User: Which surface does the binder cover on this PadR family transcriptional regulator from Methylobacterium? The binder is a 77-residue minibinder.

Target: MKGKLRPSLHYRLVLLTRERRFYAEGYRDILQLQKLGLVEPTGIASDNGSQEWQITDAGRIALQDHDKDGT

Starting binder: SEYIRLVYEVADLQTAIERLARLAPNDPLIIKKEKLEARIDQIIGANMSDSPEFIKKLKEYIEELKKLYEEVKSILN

Backbone model:
């Protein structure tokens, strides 16, 4: 059986390949991606309690694999 | 696949719009950008990938992003 990222998780990874982004604490898509090891916080927080996230090397590999299998 | 290509185009356009909007903050444009960001979340969350309906919605969304990009660009000029 082919393992696939759900469309919402895939979209978030693609966005994070373009730029680091802030997400509110508890945002479910980012927490799920963190659980999978595909994203990580950068250590920068904003005044409103959100923190900055970036894609990991594992996330880039997972995206490559998804995009190849999607063809 | 066409779905994957369109997702990357959306991401590229949103990133370009965001960078331009930082240079010239404008409340009506920020509102339009936020509405489009909410709409893409709804489109992506409702879909199973390569259906013709999903592809059509993404293409229509991309045209709306292109309009916003040109609007932001014109304000900088």
């Amino acid at each position: 059986m082919k393992g696939k990222l759900r469309p919402s998780l895939h979209y978030r990874l693609v966005l994070l390949t373009r730029e680091r982004r802030f997400y509110a604490e508890g945002y479910r898509d980012i927490l799920q991606l963190q659980k999978l090891g595909l994203v990580e916080p950068t250590g920068i927080a904003s005044d409103n309690g959100s923190q900055e996230w970036q894609i990991t090397d594992a996330g880039r590999i997972a995206l490559q694999d998804h995009d190849k299998d999607g063809t | 696949s066409e779905y994957i290509r369109l997702v990357y185009e959306v991401a590229d356009l949103q990133t370009a719009i965001e960078r331009l909007a930082r240079l010239a903050p404008n409340d009506p444009l920020i509102i339009k950008k936020e509405k489009l960001e909410a709409r893409i979340d709804q489109i992506i969350g409702a879909n199973m990938s390569d259906s013709p309906e999903f592809i059509k919605k993404l293409k229509e969304y991309i045209e709306e992003l292109k309009k916003l990009y040109e609007e932001v660009k014109s304000i900088l000029n």

Advisor: It covers a mostly helical face, where the target's Pro7, Tyr11, Val14 and Leu15 offer nonpolar surface, bordered by charged Arg12, Arg18, Glu19, Arg21 and Asp67. The binder lays its first helix across this face, with its second helix beside the target's Pro7 and Tyr11. All structures and binding effects here are computed from a model's assessment of the interface, not measured.

User: The first round makes two swaps in the binder, Tyr8Asn and Asp41Thr. What happens?

Advisor: The pair is predicted to be tolerated, with no real gain, so the start remains the running best. In helix 1, Tyr8 lies against the target's Val14 and Arg18 and hydrogen-bonds to Asp67. Asn8 gives this up for a hydrogen bond to Arg18. In helix 2, Thr41 replaces a salt bridge to the target's Arg12 with a hydrogen bond. The new polar contacts may offset the losses.

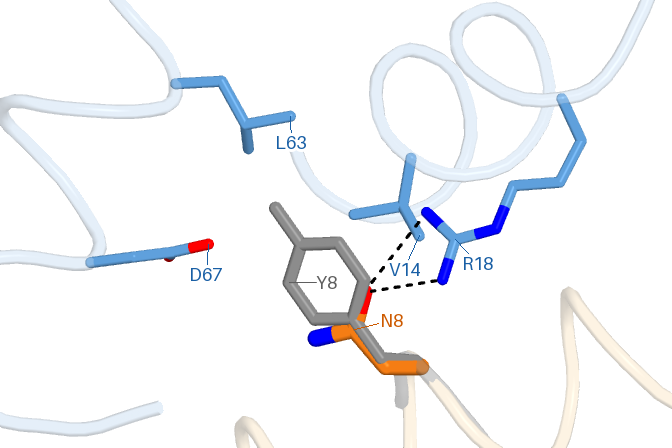
Tyr8Asn beside the target's Val14, Arg18, Leu63 and Asp67, with the old side chain gray, the new one orange and target residues blue. These views use one predicted model apiece and draw its polar contacts as dashes; the text follows the consensus of the predictions, so the two can differ.

User: What about Ile4Lys with Ile43Glu?

Advisor: Computed binding goes down, and both are dropped. Ile4, early in helix 1, rests against the target's Asp67 and Gly70. Lys4 reaches His10 and His66 but leaves Asp67, and the binder's Ile44 loses the target's Pro7. Position 43 makes no lasting contact either way, and either swap could be responsible.

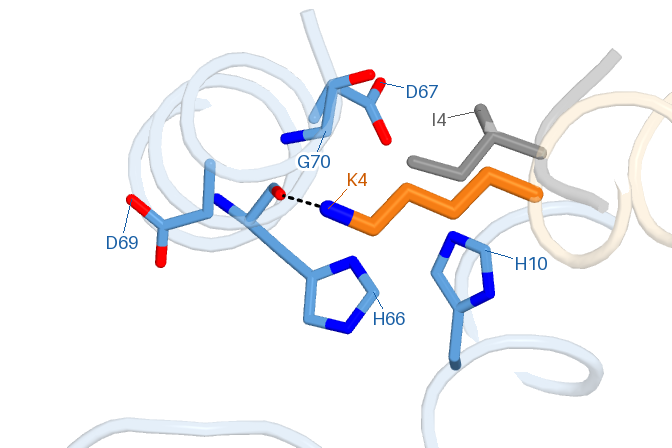
Ile4Lys with the target's His10, His66, Asp67 and Gly70.

User: And Asp41Gly with Asn47Lys?

Advisor: This design outperforms the start in silico and becomes the running best. Gly41 gives up the salt bridge to the target's Arg12. In the loop after helix 2, Asn47 only grazes the target's Pro7, whereas Lys47 settles against it. Lysine's long hydrocarbon stem plausibly suits the proline ring, though the two swaps are not separated here.

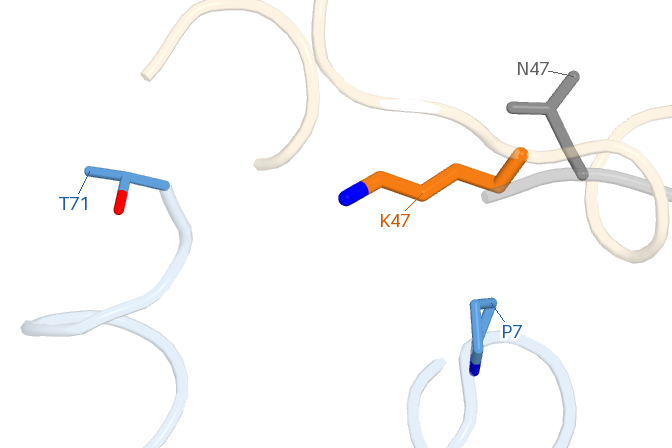
Asn47Lys with the target's Pro7 and Thr71.

User: What does Tyr8Glu do?

Advisor: It is predicted to be severely damaging and is discarded. The model can no longer place the binder reliably. Glutamate removes the ring covering the target's Val14 and would bring negative charge near Asp67. Since neutral asparagine is tolerated in the first round, charge may matter more than the lost ring.

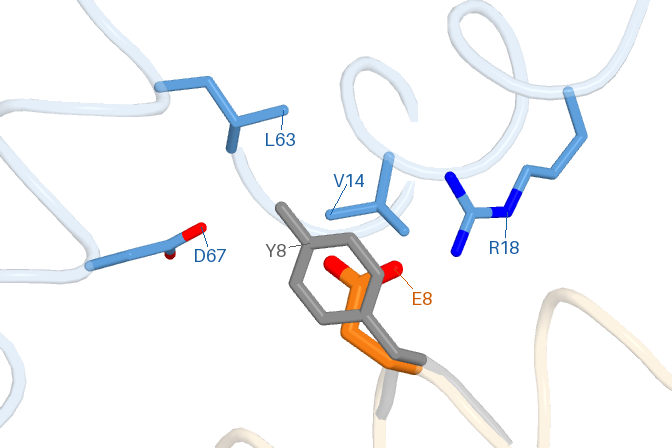
Tyr8Glu laid onto the earlier pose, near the target's Val14, Arg18 and Asp67.

User: How does Lys47Leu fare?

Advisor: Predicted binding is weaker, so Lys47 stays. Leucine fails to hold the target's Pro7, and the binder's Ser1 loses a hydrogen bond to the target's Gly70 backbone. This loop position seems to need reach, or perhaps charge, more than hydrophobicity.

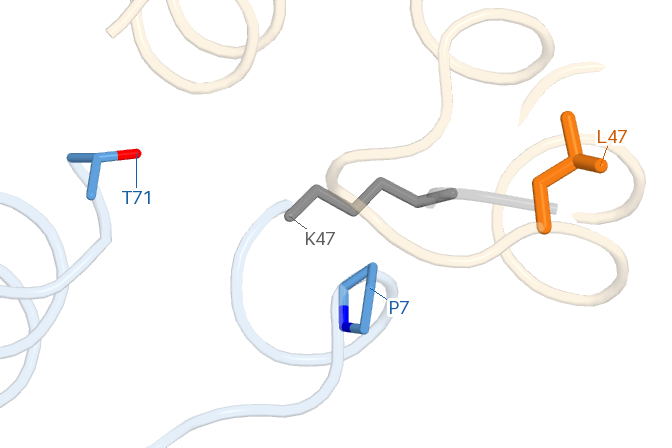
Lys47Leu near the target's Pro7 and Thr71.

User: And Gln14Leu, in helix 1?

Advisor: Computed binding goes up, making this the running best. Both side chains only brush the target's Tyr11 and Leu15, while the backbone of the binder's Glu37 gains a hydrogen bond to Tyr11. Leucine may suit these nonpolar surroundings better, but its own contacts do not explain the gain.

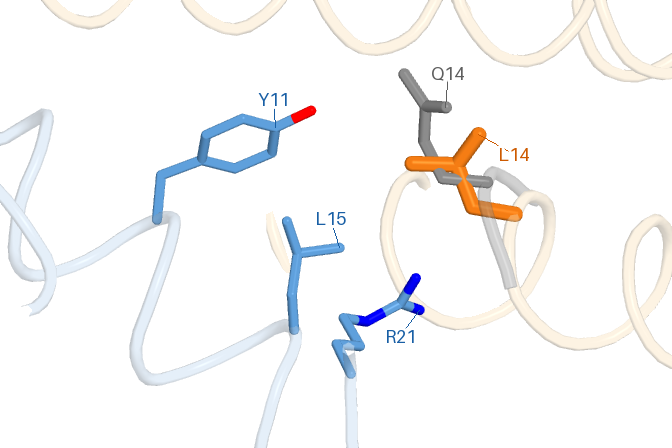
Gln14Leu with the target's Tyr11, Leu15 and Arg21.

User: What comes of Ile4Ser with Tyr8Gln?

Advisor: The variant is expected to be a much weaker binder and is set aside. Ser4 loses the target's Asp67, and Gln8 keeps just a glancing contact with Arg18. The binder shifts, pulling its Val7 and Ala11 off the target's Val14. Shrinking two neighbors on one helix face probably leaves that end poorly anchored.

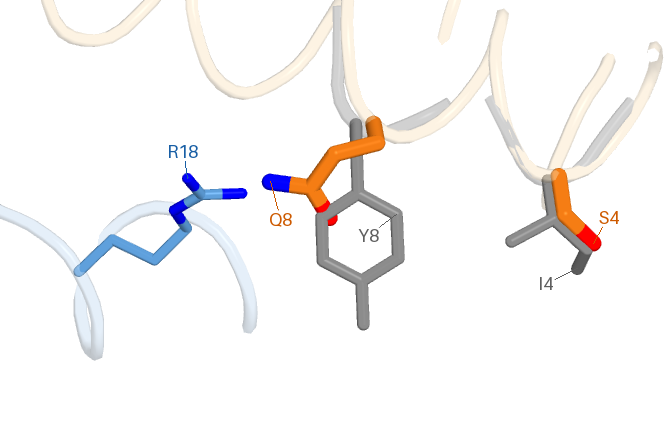
Tyr8Gln and Ile4Ser near the target's Arg18, with the old binder laid onto the new pose.

User: Does Gly45Asn change anything?

Advisor: Predicted binding is essentially unchanged, and Gly45 stays. Either residue at this helix 2 position only skims the target's Ser8. The binder's Glu37 loses its bonds to the target's Tyr11 and Arg12, which suggests they are dispensable.

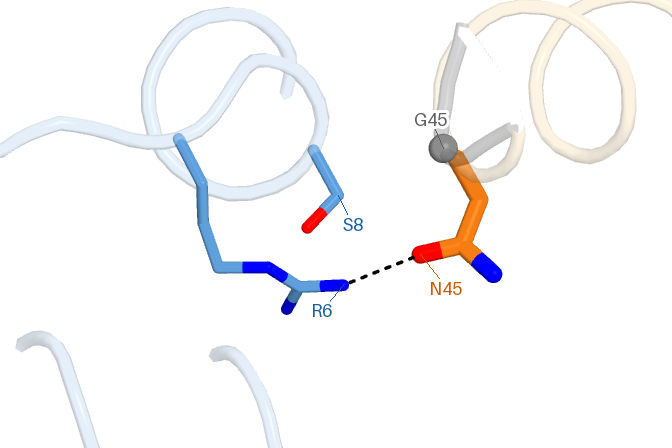
Gly45Asn beside the target's Arg6 and Ser8.

User: How about Ala11Ser with Glu18Tyr, both in helix 1?

Advisor: They underperform badly in silico, and neither is kept. Ala11 nestles against the target's Val14 and Leu15, whereas Ser11 hydrogen-bonds to the Val14 backbone, putting a hydroxyl in a nonpolar spot. Tyr18 leans on the target's Glu19 but forfeits the salt bridge to Arg21. The binder's Thr15 and Arg22 also lose contacts along that charged edge, so the harm could come from either site.

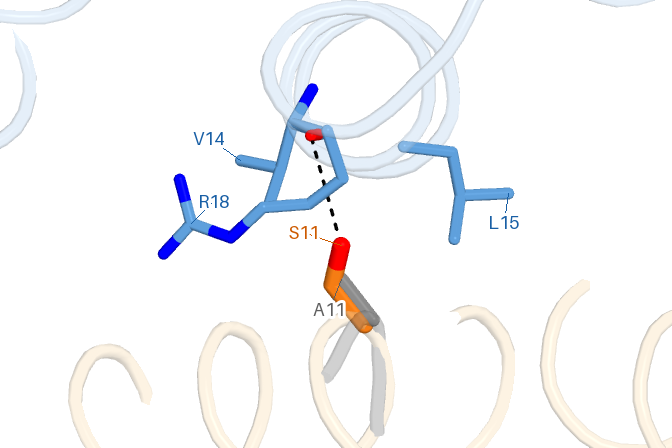
Ala11Ser with the target's Val14, Leu15 and Arg18.

User: What of Tyr3Phe, Arg5Lys, Glu18Arg and Asp27Asn together?

Advisor: Predicted binding is weaker, so the running best stands. Position 3 remains marginal, and positions 5 and 27 stay off the target. Arg18 in the binder pairs with the target's Glu19, relieving a like-charge encounter, but the bridge from this position to Arg21 goes, as does the binder's Thr15 hydrogen bond to it. Fixing one repulsion may cost the surrounding network, though no swap is isolated.

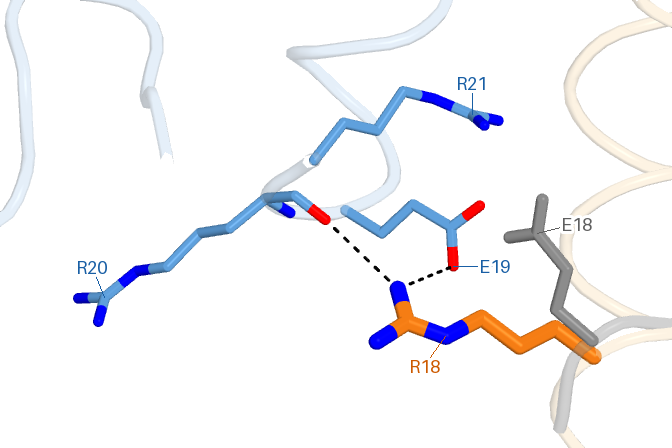
Glu18Arg with the target's Glu19, Arg20 and Arg21.

User: And Tyr3Glu, Val7Asn, Tyr8Asp and Arg19Phe?

Advisor: Computed binding falls sharply, and all are dropped. No trustworthy binding arrangement emerges. In the running best, Val7 fits among the target's His10, Tyr11 and Val14, and Arg19 pairs with its Glu19. These helix 1 swaps make a nonpolar contact polar, remove that charge pair and again put an acid near the target's Asp67. Any could contribute.

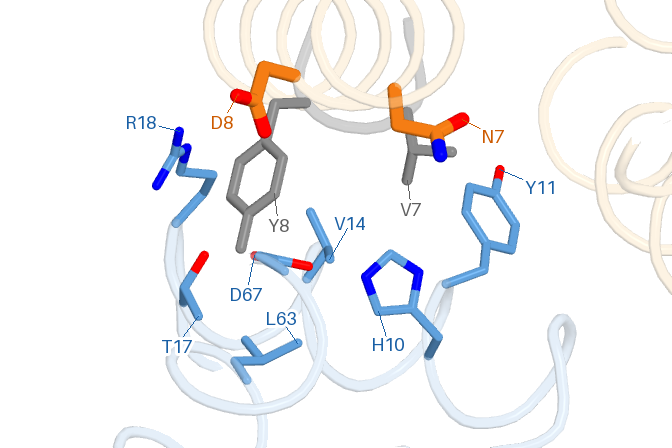
Val7Asn and Tyr8Asp laid onto the earlier pose, near the target's His10, Tyr11, Val14 and Asp67.

User: What happens with Ile40Val and Ile44Tyr in helix 2?

Advisor: The pair is predicted to be highly damaging, so both isoleucines stay. Val40 still meets the target's Tyr11, and Tyr44 keeps Pro7 and Tyr11 while adding Ser8. The binder's Glu37 loses its bonds, but that also happens harmlessly with Gly45Asn. The contacts leave the drop unexplained; a poorer shape fit is one possibility.

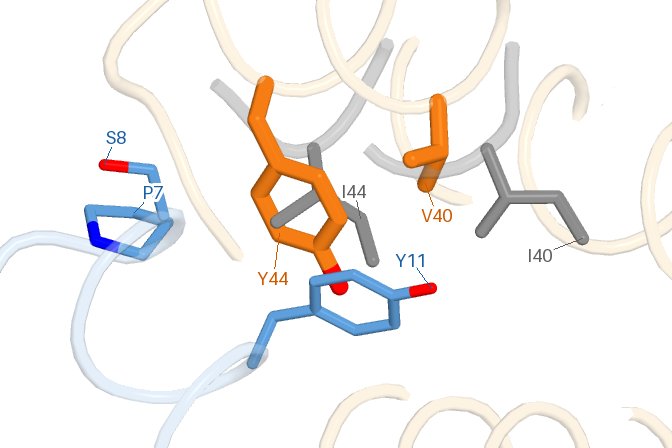
Ile44Tyr and Ile40Val with the target's Pro7, Ser8 and Tyr11.

User: What about Tyr8Trp, Asp12Gly, Leu14Met and Thr15Lys?

Advisor: This set underperforms heavily in silico and is discarded. The binder's placement becomes uncertain. Gly12 cannot form Asp12's salt bridge to the target's Arg18, and Lys15 would put positive charge where Thr15 hydrogen-bonds to Arg21. Tryptophan also adds bulk, so the cause cannot be narrowed to one swap.

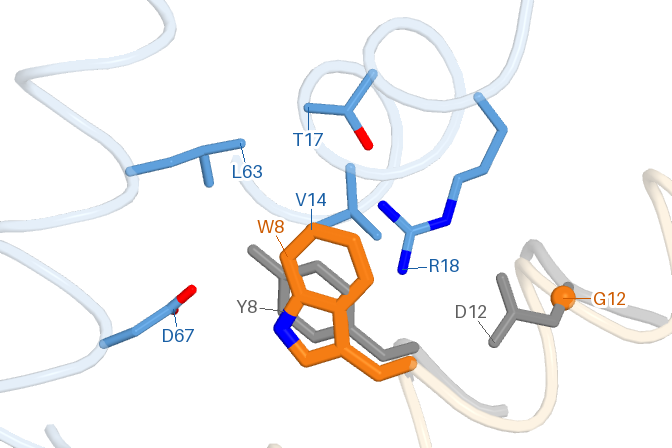
Tyr8Trp and Asp12Gly laid onto the earlier pose, near the target's Val14, Arg18 and Asp67.

User: And Tyr3Phe with Gly41Asp?

Advisor: Computed binding holds about level, and the running best is unchanged. Phe3 sits more firmly against the target's Pro7, while Asp41 bonds to Tyr11 and Arg12. The binder's Glu37 loses those same partners and its Ile40 leaves Tyr11, so this looks like an even trade.

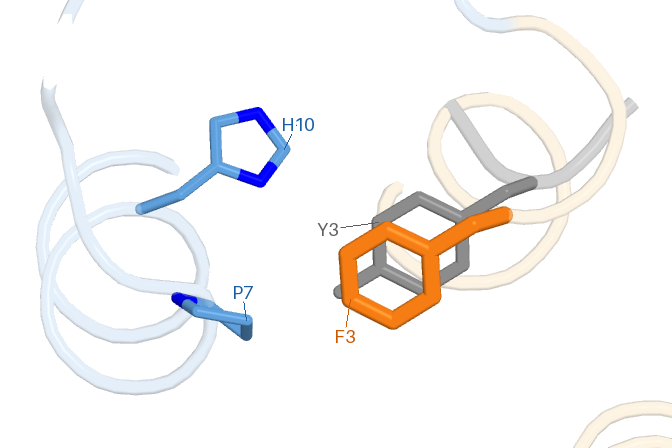
Tyr3Phe beside the target's Pro7 and His10.

User: How do Tyr8Thr and Ala11Lys do?

Advisor: A far weaker binder is expected, and neither carries forward. The model finds no dependable fit. Threonine lacks tyrosine's reach toward the target's Asp67, and lysine would probably crowd the space alanine fills against Val14 and Leu15, close to positive Arg18.

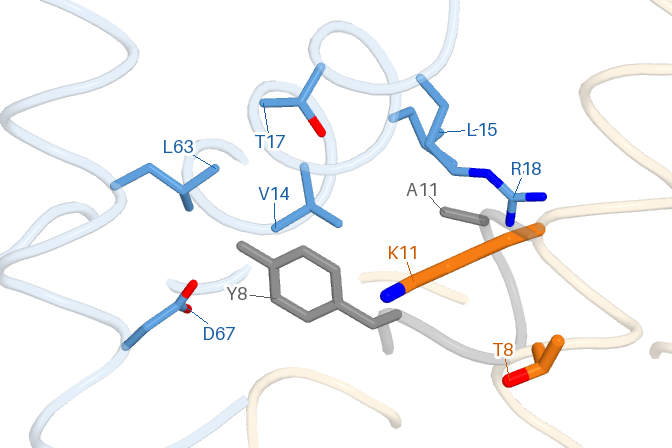
Ala11Lys and Tyr8Thr with the target's Val14, Leu15, Arg18 and Asp67.

User: What about Ile4Tyr, Arg19Tyr, Arg22Gln and Glu37Thr?

Advisor: Predicted binding is much weaker, and the set is dropped. The docking is too uncertain to read new contacts. The binder gives up both arginines that pair with the target's Glu19, plus the acid that pairs with Arg12, and gains a bulky ring near Asp67. Lost charge pairing is a plausible but unisolated cause.

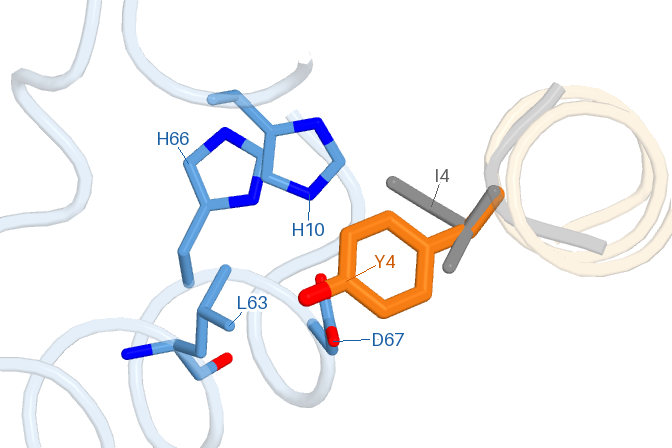
Ile4Tyr laid onto the earlier pose, near the target's His10, His66 and Asp67.

User: And Ala16Gly, Gly41Asp, Glu64Gln and Asn77Gln?

Advisor: Together they are predicted to be advantageous and give a new running best. Asp41 takes over the salt bridge to the target's Arg12 from the binder's Glu37, while Ile40 leaves the target's Tyr11. Positions 16 in helix 1, 64 in helix 3 and 77 at the tail have no persistent contact. Restoring Asp41 alongside Tyr3Phe brings no gain, so the contacts do not explain this one.

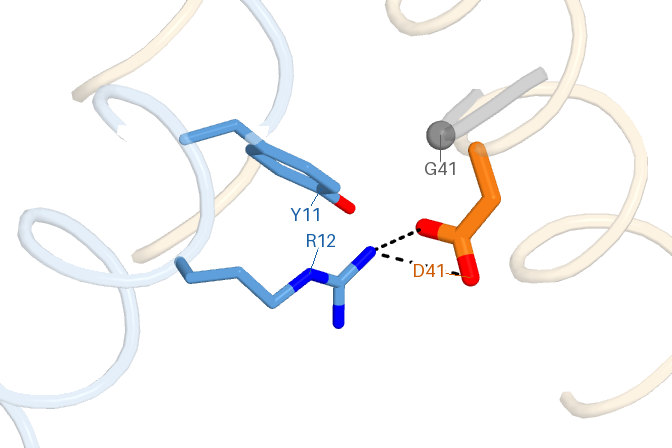
Gly41Asp with the target's Tyr11 and Arg12.

User: Which design is best overall?

Advisor: That one, with a confidently modelled interface and far stronger predicted binding than the start. It carries Gln14Leu, Ala16Gly, Asn47Lys, Glu64Gln and Asn77Gln, with position 41 back at aspartate.

Final binder: SEYIRLVYEVADLLTGIERLARLAPNDPLIIKKEKLEARIDQIIGAKMSDSPEFIKKLKEYIEQLKKLYEEVKSILQ

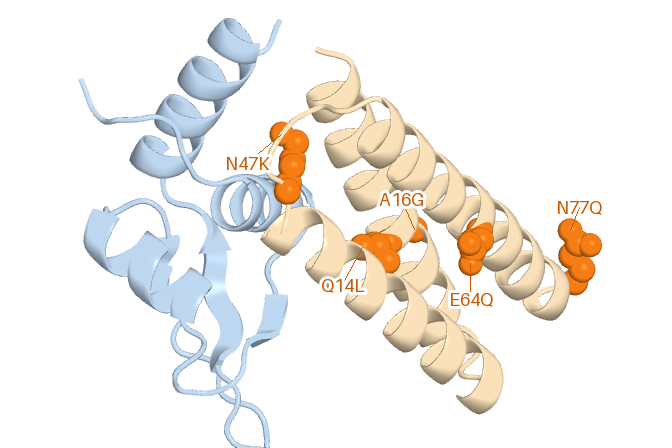
The final complex, with the target pale blue, the binder pale orange and side chains that differ from the start as orange spheres.

User: So what does this target want from a binder?

Advisor: The predictions favor a compact nonpolar core, with the binder's Val7, Val10, Ala11 and Ile44 covering the target's Pro7, Tyr11, Val14 and Leu15. Binder positions 4 and 8 fare well as isoleucine and tyrosine beside the target's Asp67, although asparagine at 8 is tolerated in one pairing. Leucine beats glutamine at 14, and lysine beats leucine at 47.

Around that core they favor matched polar partners: the binder's Asp12 for the target's Arg18, Thr15 and Glu18 for its Arg21, and Arg19 and Arg22 for its Glu19. Position 41 is more forgiving.

The clearest thing to avoid is glutamate at binder position 8. With less certainty, because the swaps come in groups, the predictions also disfavor polar residues at 7 or 11, replacing the isoleucines at 4, 40 and 44, and dismantling the charge pairs along helix 1.